Client: The target is a bacterial ASCH domain-containing protein: MKKYPAISIVSPNGENIARGIKTIEVRSWKPTIDLNTDLVIVENEIFLRGLGQTDPNARAVAIVKIRNIREFTEDDIQAACASYWQEGYYSWELYDIRPLSTKPKVMAKRGIYEVSI

The starting nanobody, numbered sequentially along its chain, is: QVKLEESGGGLVQAGGSLRLSCAASERIITKYNMAWFRQAPGAEREFVAVILKRGGRTYYADSVKGRFTISRDNAKVTVYLQMNNLKREDTAVYFCAVLRGPPDSNPQGAAEYWGQGTQVTVSS

Folding the sequences together gives this model.
Amino acid sequence: MKKYPAISIVSPNGENIARGIKTIEVRSWKPTIDLNTDLVIVENEIFLRGLGQTDPNARAVAIVKIRNIREFTEDDIQAACASYWQEGYYSWELYDIRPLSTKPKVMAKRGIYEVSI
Amino acid sequence: QVKLEESGGGLVQAGGSLRLSCAASERIITKYNMAWFRQAPGAEREFVAVILKRGGRTYYADSVKGRFTISRDNAKVTVYLQMNNLKREDTAVYFCAVLRGPPDSNPQGAAEYWGQGTQVTVSS
Repeated sequence: MKKYPAISIVSPNGENIARGIKTIEVRSWKPTIDLNTDLVIVENEIFLRGLGQTDPNARAVAIVKIRNIREFTEDDIQAACASYWQEGYYSWELYDIRPLSTKPKVMAKRGIYEVSI
Repeated sequence: QVKLEESGGGLVQAGGSLRLSCAASERIITKYNMAWFRQAPGAEREFVAVILKRGGRTYYADSVKGRFTISRDNAKVTVYLQMNNLKREDTAVYFCAVLRGPPDSNPQGAAEYWGQGTQVTVSS
């Protein structure tokens, strides 16, 4: 098993990333990991809002890399699979998307965390 | 506690108009992005429209663009959905909700503090 940084994304956008439909992730914060490093996409069912909230039934669906981090713009709506544009967000440009066919079960957490897969 | 209460639903003939209201507790309609959803029988709730907390920008599902208008009145602490040129496909229970999440999240998953809903029925 290998250790990776991971982020949680509520269904169905993890699968949209795995399929290459969603190539931009949108967050109000910049990632603390280096660009061009492997990042596991964990898909869970519910938005994690409370401090320390987890979802034990999530699945790792893809490994990606982040190419660039820039301001989110209206031109990004389609690639982000977004419903709208809003000021105050960053676009994380994803590339080197590798779907995980086994979809191992993991515990989804808030922010960037570590998984072993 | 945040409370949302929808009203203004009813029976309307195709081509007609209806205005829905979503009464909210104080400060919520300027603190959060506010949205309308709808749910037809046997279907999942679907996004209809959002009005952003800052700047008042609005966005719409493709199926309602040009026919529906979301707005808010801060003095009345109310969000509205003006529905024009109604079609049979618009028949649904309409819900008001707060959106708490990034713009690229599934809107249904980002929605909180759902109201009880108001029925809109469009007849031919």

Consultant: All structures and binding outcomes here are computed predictions, not measurements.

Client: Does N33D, in CDR1, make this binder stickier?

Consultant: No, it is predicted to be far less sticky. N33 hydrogen-bonds to target Y84 and Q86, while the variant has no reliable pose. Aspartate may fail because it trades a hydrogen-bond donor for a charge.

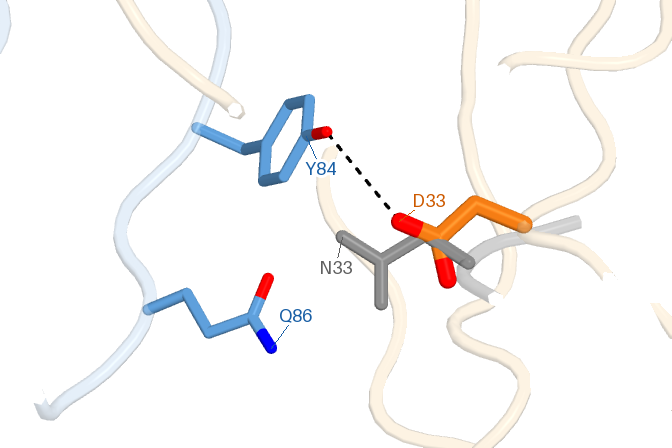
N33D beside target Y84 and Q86, with the old side chain gray, the new one orange and target residues blue. Only one of the repeated predictions is pictured each time, with dashes for its possible hydrogen bonds; the text counts only contacts that most of the models share.

Client: Which way would R54S, in CDR2, move binding?

Consultant: Predicted binding stays about level. R54 only grazes target E87 and serine finds no lasting partner, so the position seems peripheral. The parent sequence is unchanged.

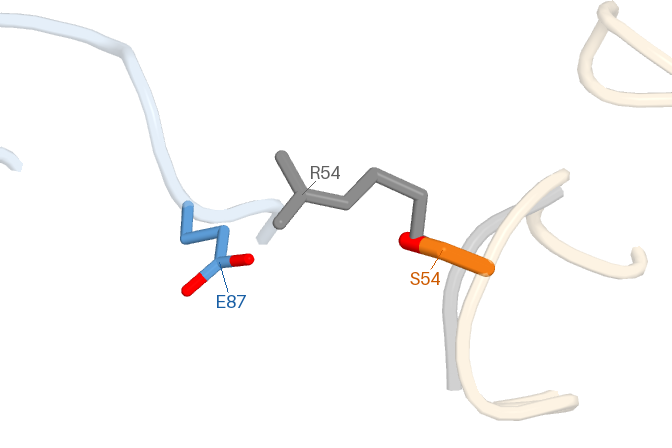
R54S beside target E87.

Client: Judge R54S+N106D+A110G: does binding drop?

Consultant: Yes, it is predicted to drop. In CDR3, D106 swaps packing on target P12 for a salt bridge with target R27, and G110 loses a backbone hydrogen bond to target R49 as the pose shifts. R54S alone is neutral, which points toward the CDR3 swaps without separating them.

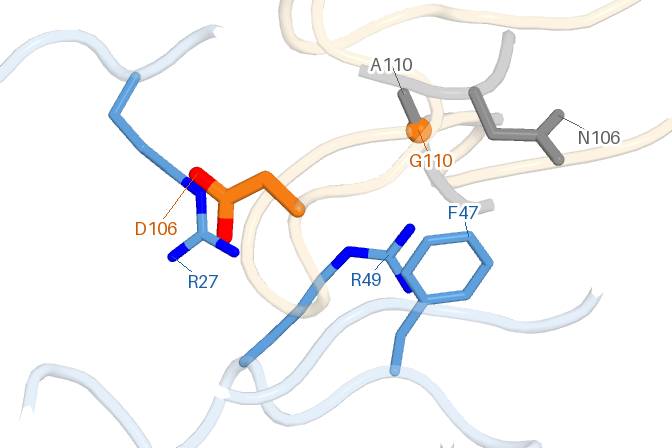
N106D+A110G near target R27, F47 and R49, with the old binder laid onto the new pose.

Client: Is the binder stickier with D104W, in CDR3?

Consultant: No, far less sticky in the model. D104 forms a salt bridge with target K22, hydrogen-bonds with target N13 and V26, and nestles against target A80 and A82. Tryptophan gives these up to contact target F47 and S83, probably being too bulky for that polar niche.

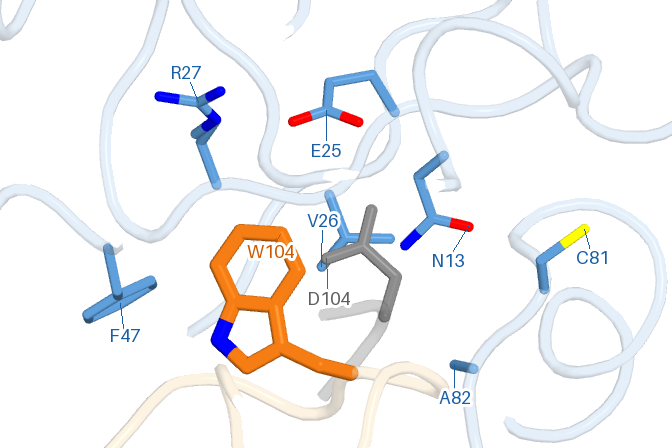
D104W with target N13, E25, V26, R27, F47, C81 and A82.

Client: Where does Y59K, in CDR2, take binding?

Consultant: Sharply downward, by prediction. Y59 hydrogen-bonds to target E74 and lies against target Y84 and W85. The lysine variant yields no dependable pose, suggesting that a charge complementary to E74 cannot replace the ring.

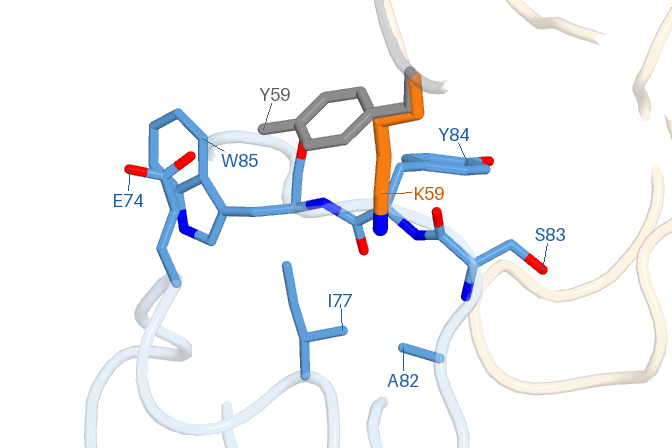
Y59K laid onto the earlier pose, with target E74, I77, A82, S83, Y84 and W85.

Client: Does binding drop with Y59S?

Consultant: Yes, predicted binding drops steeply. Serine offers a hydroxyl but scarcely reaches target Y84, and binder R57 loses its salt bridge to target E74. It appears too short to cover this patch.

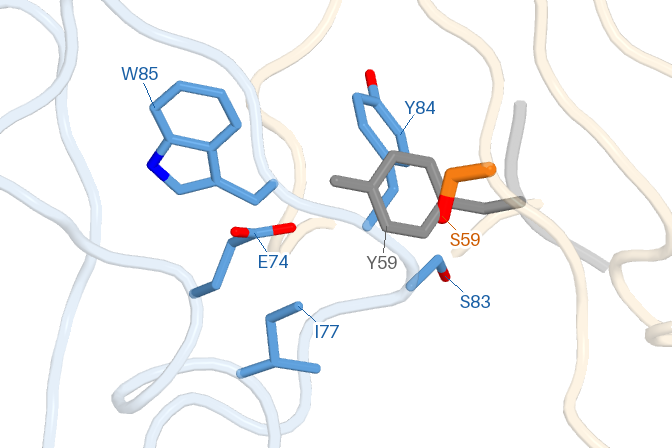
Y59S with target E74, I77, S83, Y84 and W85.

Client: Does K53N+N106P+E112T make it stickier?

Consultant: Yes, it is predicted to be stickier, and becomes the parent sequence. In CDR2, N53 turns a glancing contact with target Q86 into a hydrogen bond. In CDR3, P106 extends the packing from target P12 to V10 and S11, and may stiffen the loop. The gain comes although T112 gives up a salt bridge with target R49 and binder N33 loses its bond to target Y84. No single swap can take the credit.

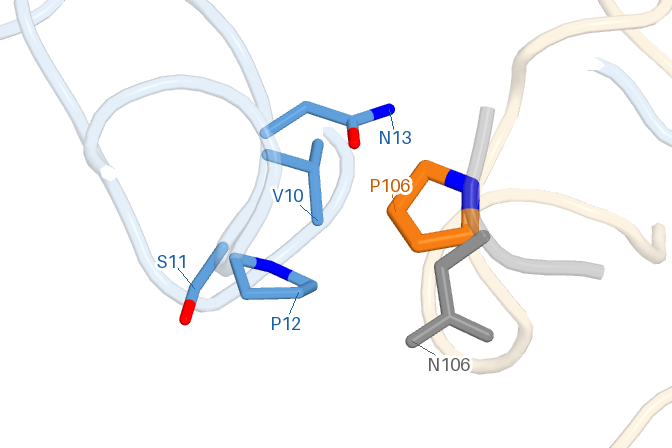
N106P with target V10, S11, P12 and N13.

Client: In what direction would P102I, in CDR3, move the new parent's binding?

Consultant: Far downward, the model predicts. P102 rests on target V26 and Y89, whereas isoleucine keeps only Y89. Proline's compact, rigid ring probably matters more than hydrophobicity alone.

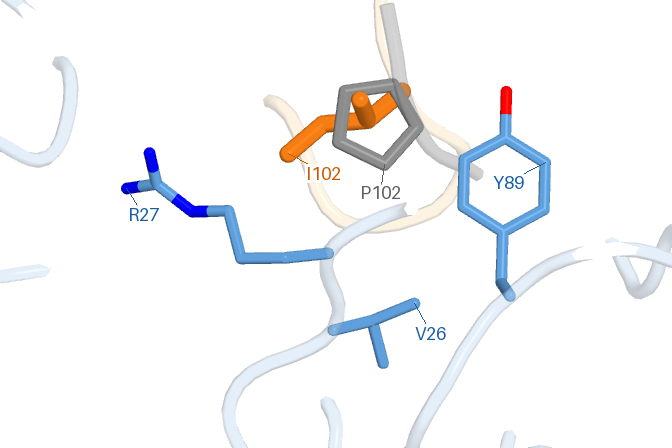
P102I with target V26, R27 and Y89.

Client: Judge N33D+G101R+P102S: does binding fall?

Consultant: Yes, it is expected to fall a long way, with a different pose. D33 loses the hydrogen bond to target Q86, and S102 leaves target V26 and Y89. R101 loses glycine's backbone bond to Y89 and lands on target F47, near the like charge of R49. Any of these could contribute.

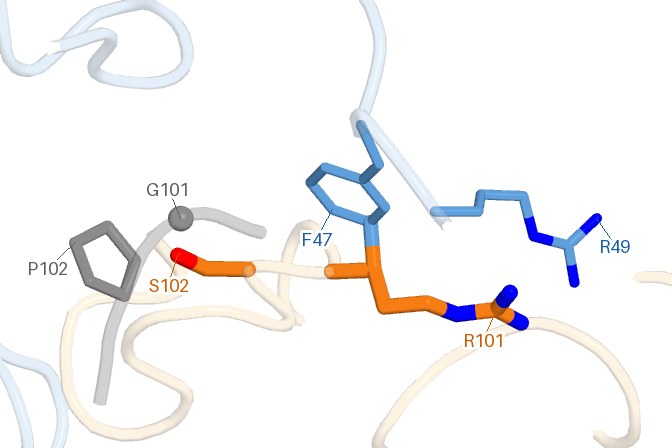
G101R+P102S near target F47 and R49, with the old binder laid onto the new pose.

Client: Would L52H+G101N+P103V be stickier?

Consultant: No, far less sticky by prediction, with no trustworthy pose. In the parent, L52 in CDR2 lies against target Y84 and Q86, and G101 bonds to target Y89. P103 sits among target F72, Y84 and Y89, with a backbone bond to S83. This round cannot show which swap hurts most.

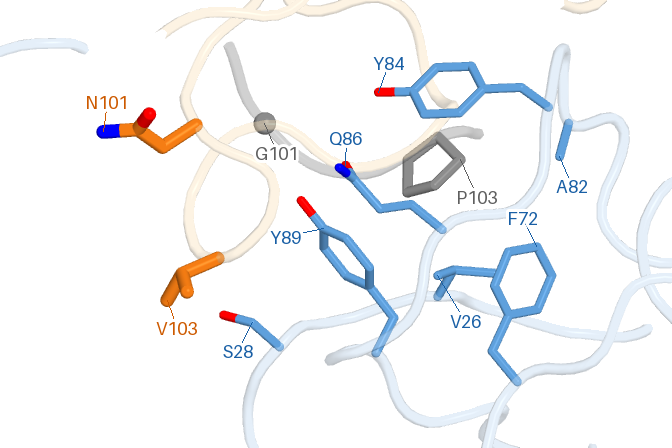
G101N+P103V laid onto the earlier pose, with target V26, S28, F72, A82, Y84, Q86 and Y89.

Client: How would Q108G, in CDR3, shift binding?

Consultant: Strongly downward in the prediction. Q108 leans on target V10 and hydrogen-bonds to the backbone of target S11. Glycine has no side chain to do either, and may also loosen the loop.

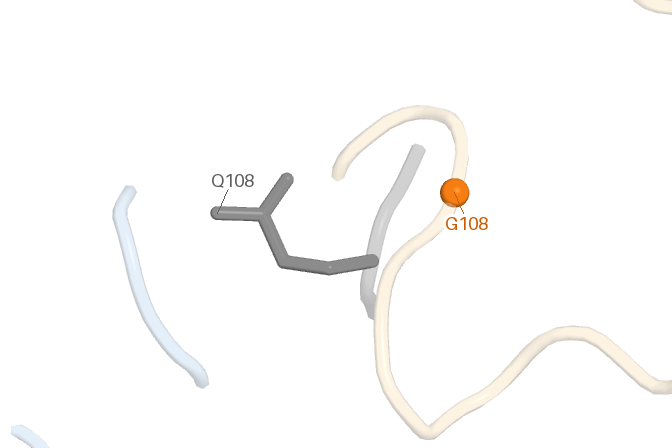
Q108G with the old binder laid onto the new pose and no target residue close enough to draw.

Client: Does Y59V lower binding?

Consultant: Yes, computed binding drops heavily. Valine still touches target Y84 but loses target E74, I77 and W85, and binder N53 loses its bond to target Q86. A small hydrophobic group seems unable to span the patch.

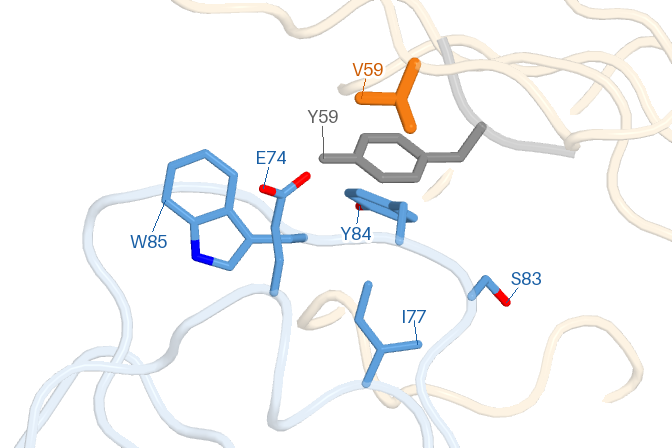
Y59V with target E74, I77, S83, Y84 and W85.

Client: Does G101L make the binder stickier?

Consultant: No, it is predicted to be much less sticky. Leucine meets target F47, but the backbone hydrogen bond to target Y89 disappears, as in the arginine variant. The loop may need glycine's conformational freedom to make that bond.

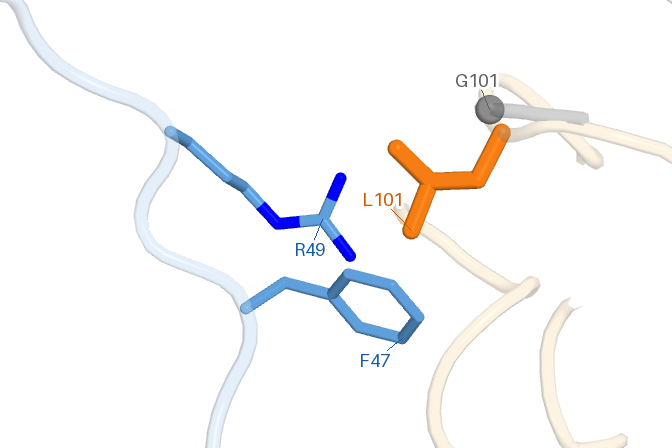
G101L with target F47 and R49.

Client: Which way does P106D send binding?

Consultant: Far downward, as modelled. Proline lies along target V10, S11 and P12, while aspartate only brushes V10. A charged group probably suits this largely nonpolar stretch poorly, which fits the earlier round containing D106.

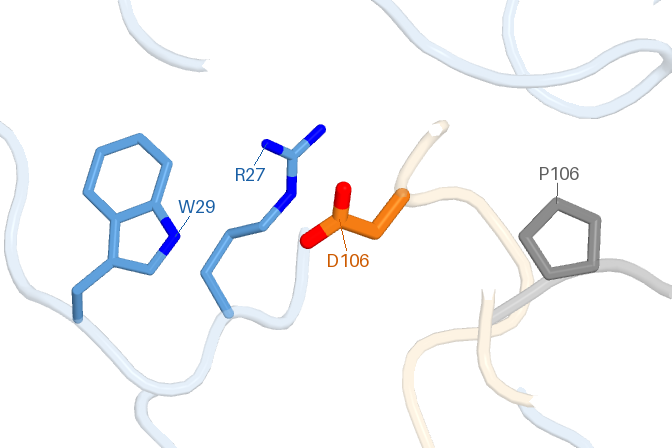
P106D near target R27 and W29, with the old binder laid onto the new pose.

Client: Judge Y59F: does binding drop?

Consultant: No, predicted binding climbs, and this becomes the parent sequence. Phenylalanine stays against target Y84 and W85 while losing the hydrogen bond to target E74 and the contact with I77. Given the lysine, serine and valine results, the ring appears to be what counts. The contacts do not explain why removing the hydroxyl helps.

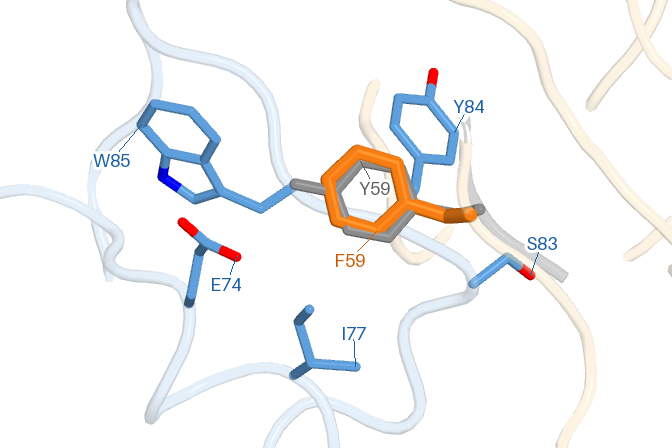
Y59F with target E74, I77, S83, Y84 and W85.

Client: Is F59Y+P103V+G109S stickier than that parent?

Consultant: No, far less sticky in the prediction, and the pose shifts. Y59 regains target E74 but misses W85. V103 loses proline's contacts with target F72, S83, Y84 and Y89, and S109 in CDR3 loses faint ones with target F47 and R49. Losing the proline looks costly, but that swap is not isolated.

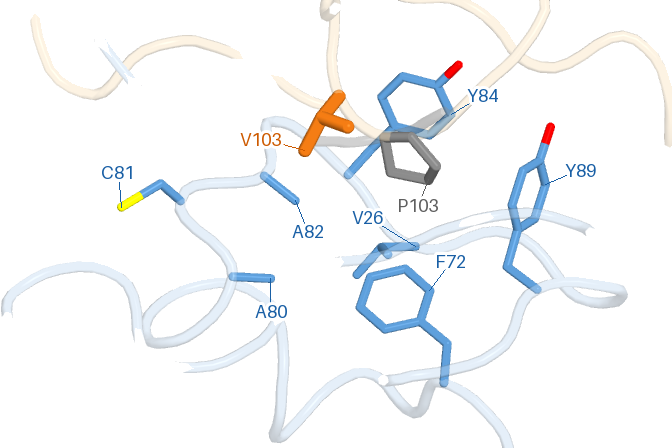
P103V with target V26, F72, A80, C81, A82, Y84 and Y89.

Client: In what direction would R57L, in CDR2, move binding?

Consultant: Steeply downward, by prediction. Leucine settles against target W85 but gives up the salt bridge with target E74. That charge pair seems worth more than the added packing.

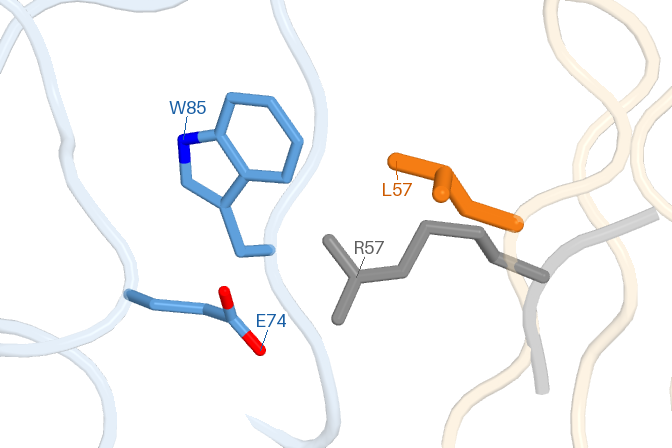
R57L with target E74 and W85.

Client: Which design comes out best?

Consultant: The one carrying K53N+Y59F+N106P+E112T, which has a confidently modelled interface and is predicted to bind far better than the start: QVKLEESGGGLVQAGGSLRLSCAASERIITKYNMAWFRQAPGAEREFVAVILNRGGRTFYADSVKGRFTISRDNAKVTVYLQMNNLKREDTAVYFCAVLRGPPDSPPQGAATYWGQGTQVTVSS

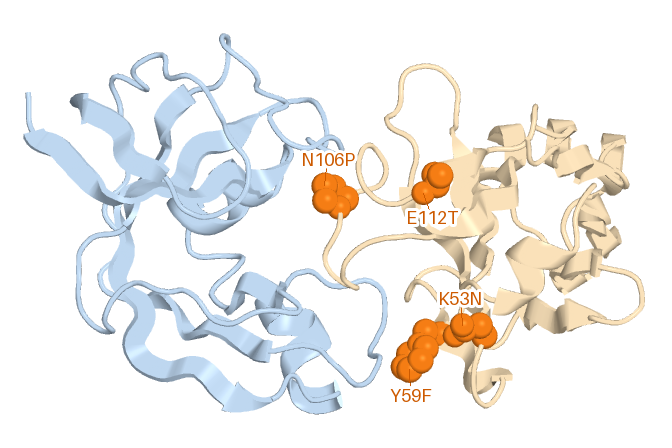
The whole final complex, with the target pale blue, the binder pale orange and side chains that differ from the start as orange spheres.

Client: What does this target want from a binder?

Consultant: The predictions favor covering the target's aromatic patch at Y84, W85 and Y89. On the binder, that means an aromatic ring at 59, preferably phenylalanine, with nonpolar V50, L52 and L99 around target Y84. In CDR3, they favor keeping G101, P102 and P103, which combine backbone hydrogen bonds with close packing, and having P106 and Q108 along target V10 to P12.

They also favor retaining specific polar partners: binder D104 for target K22, binder R57 for target E74, and neutral binder N33 for target Q86. Binder position 54 tolerates serine, and the best design manages without a salt bridge from 112. The changes to avoid are aspartate at 33 or 106, a large side chain at 101 or 104, a non-aromatic residue at 59, replacing the CDR3 prolines, and removing the side chain at 108 or the charge at 57.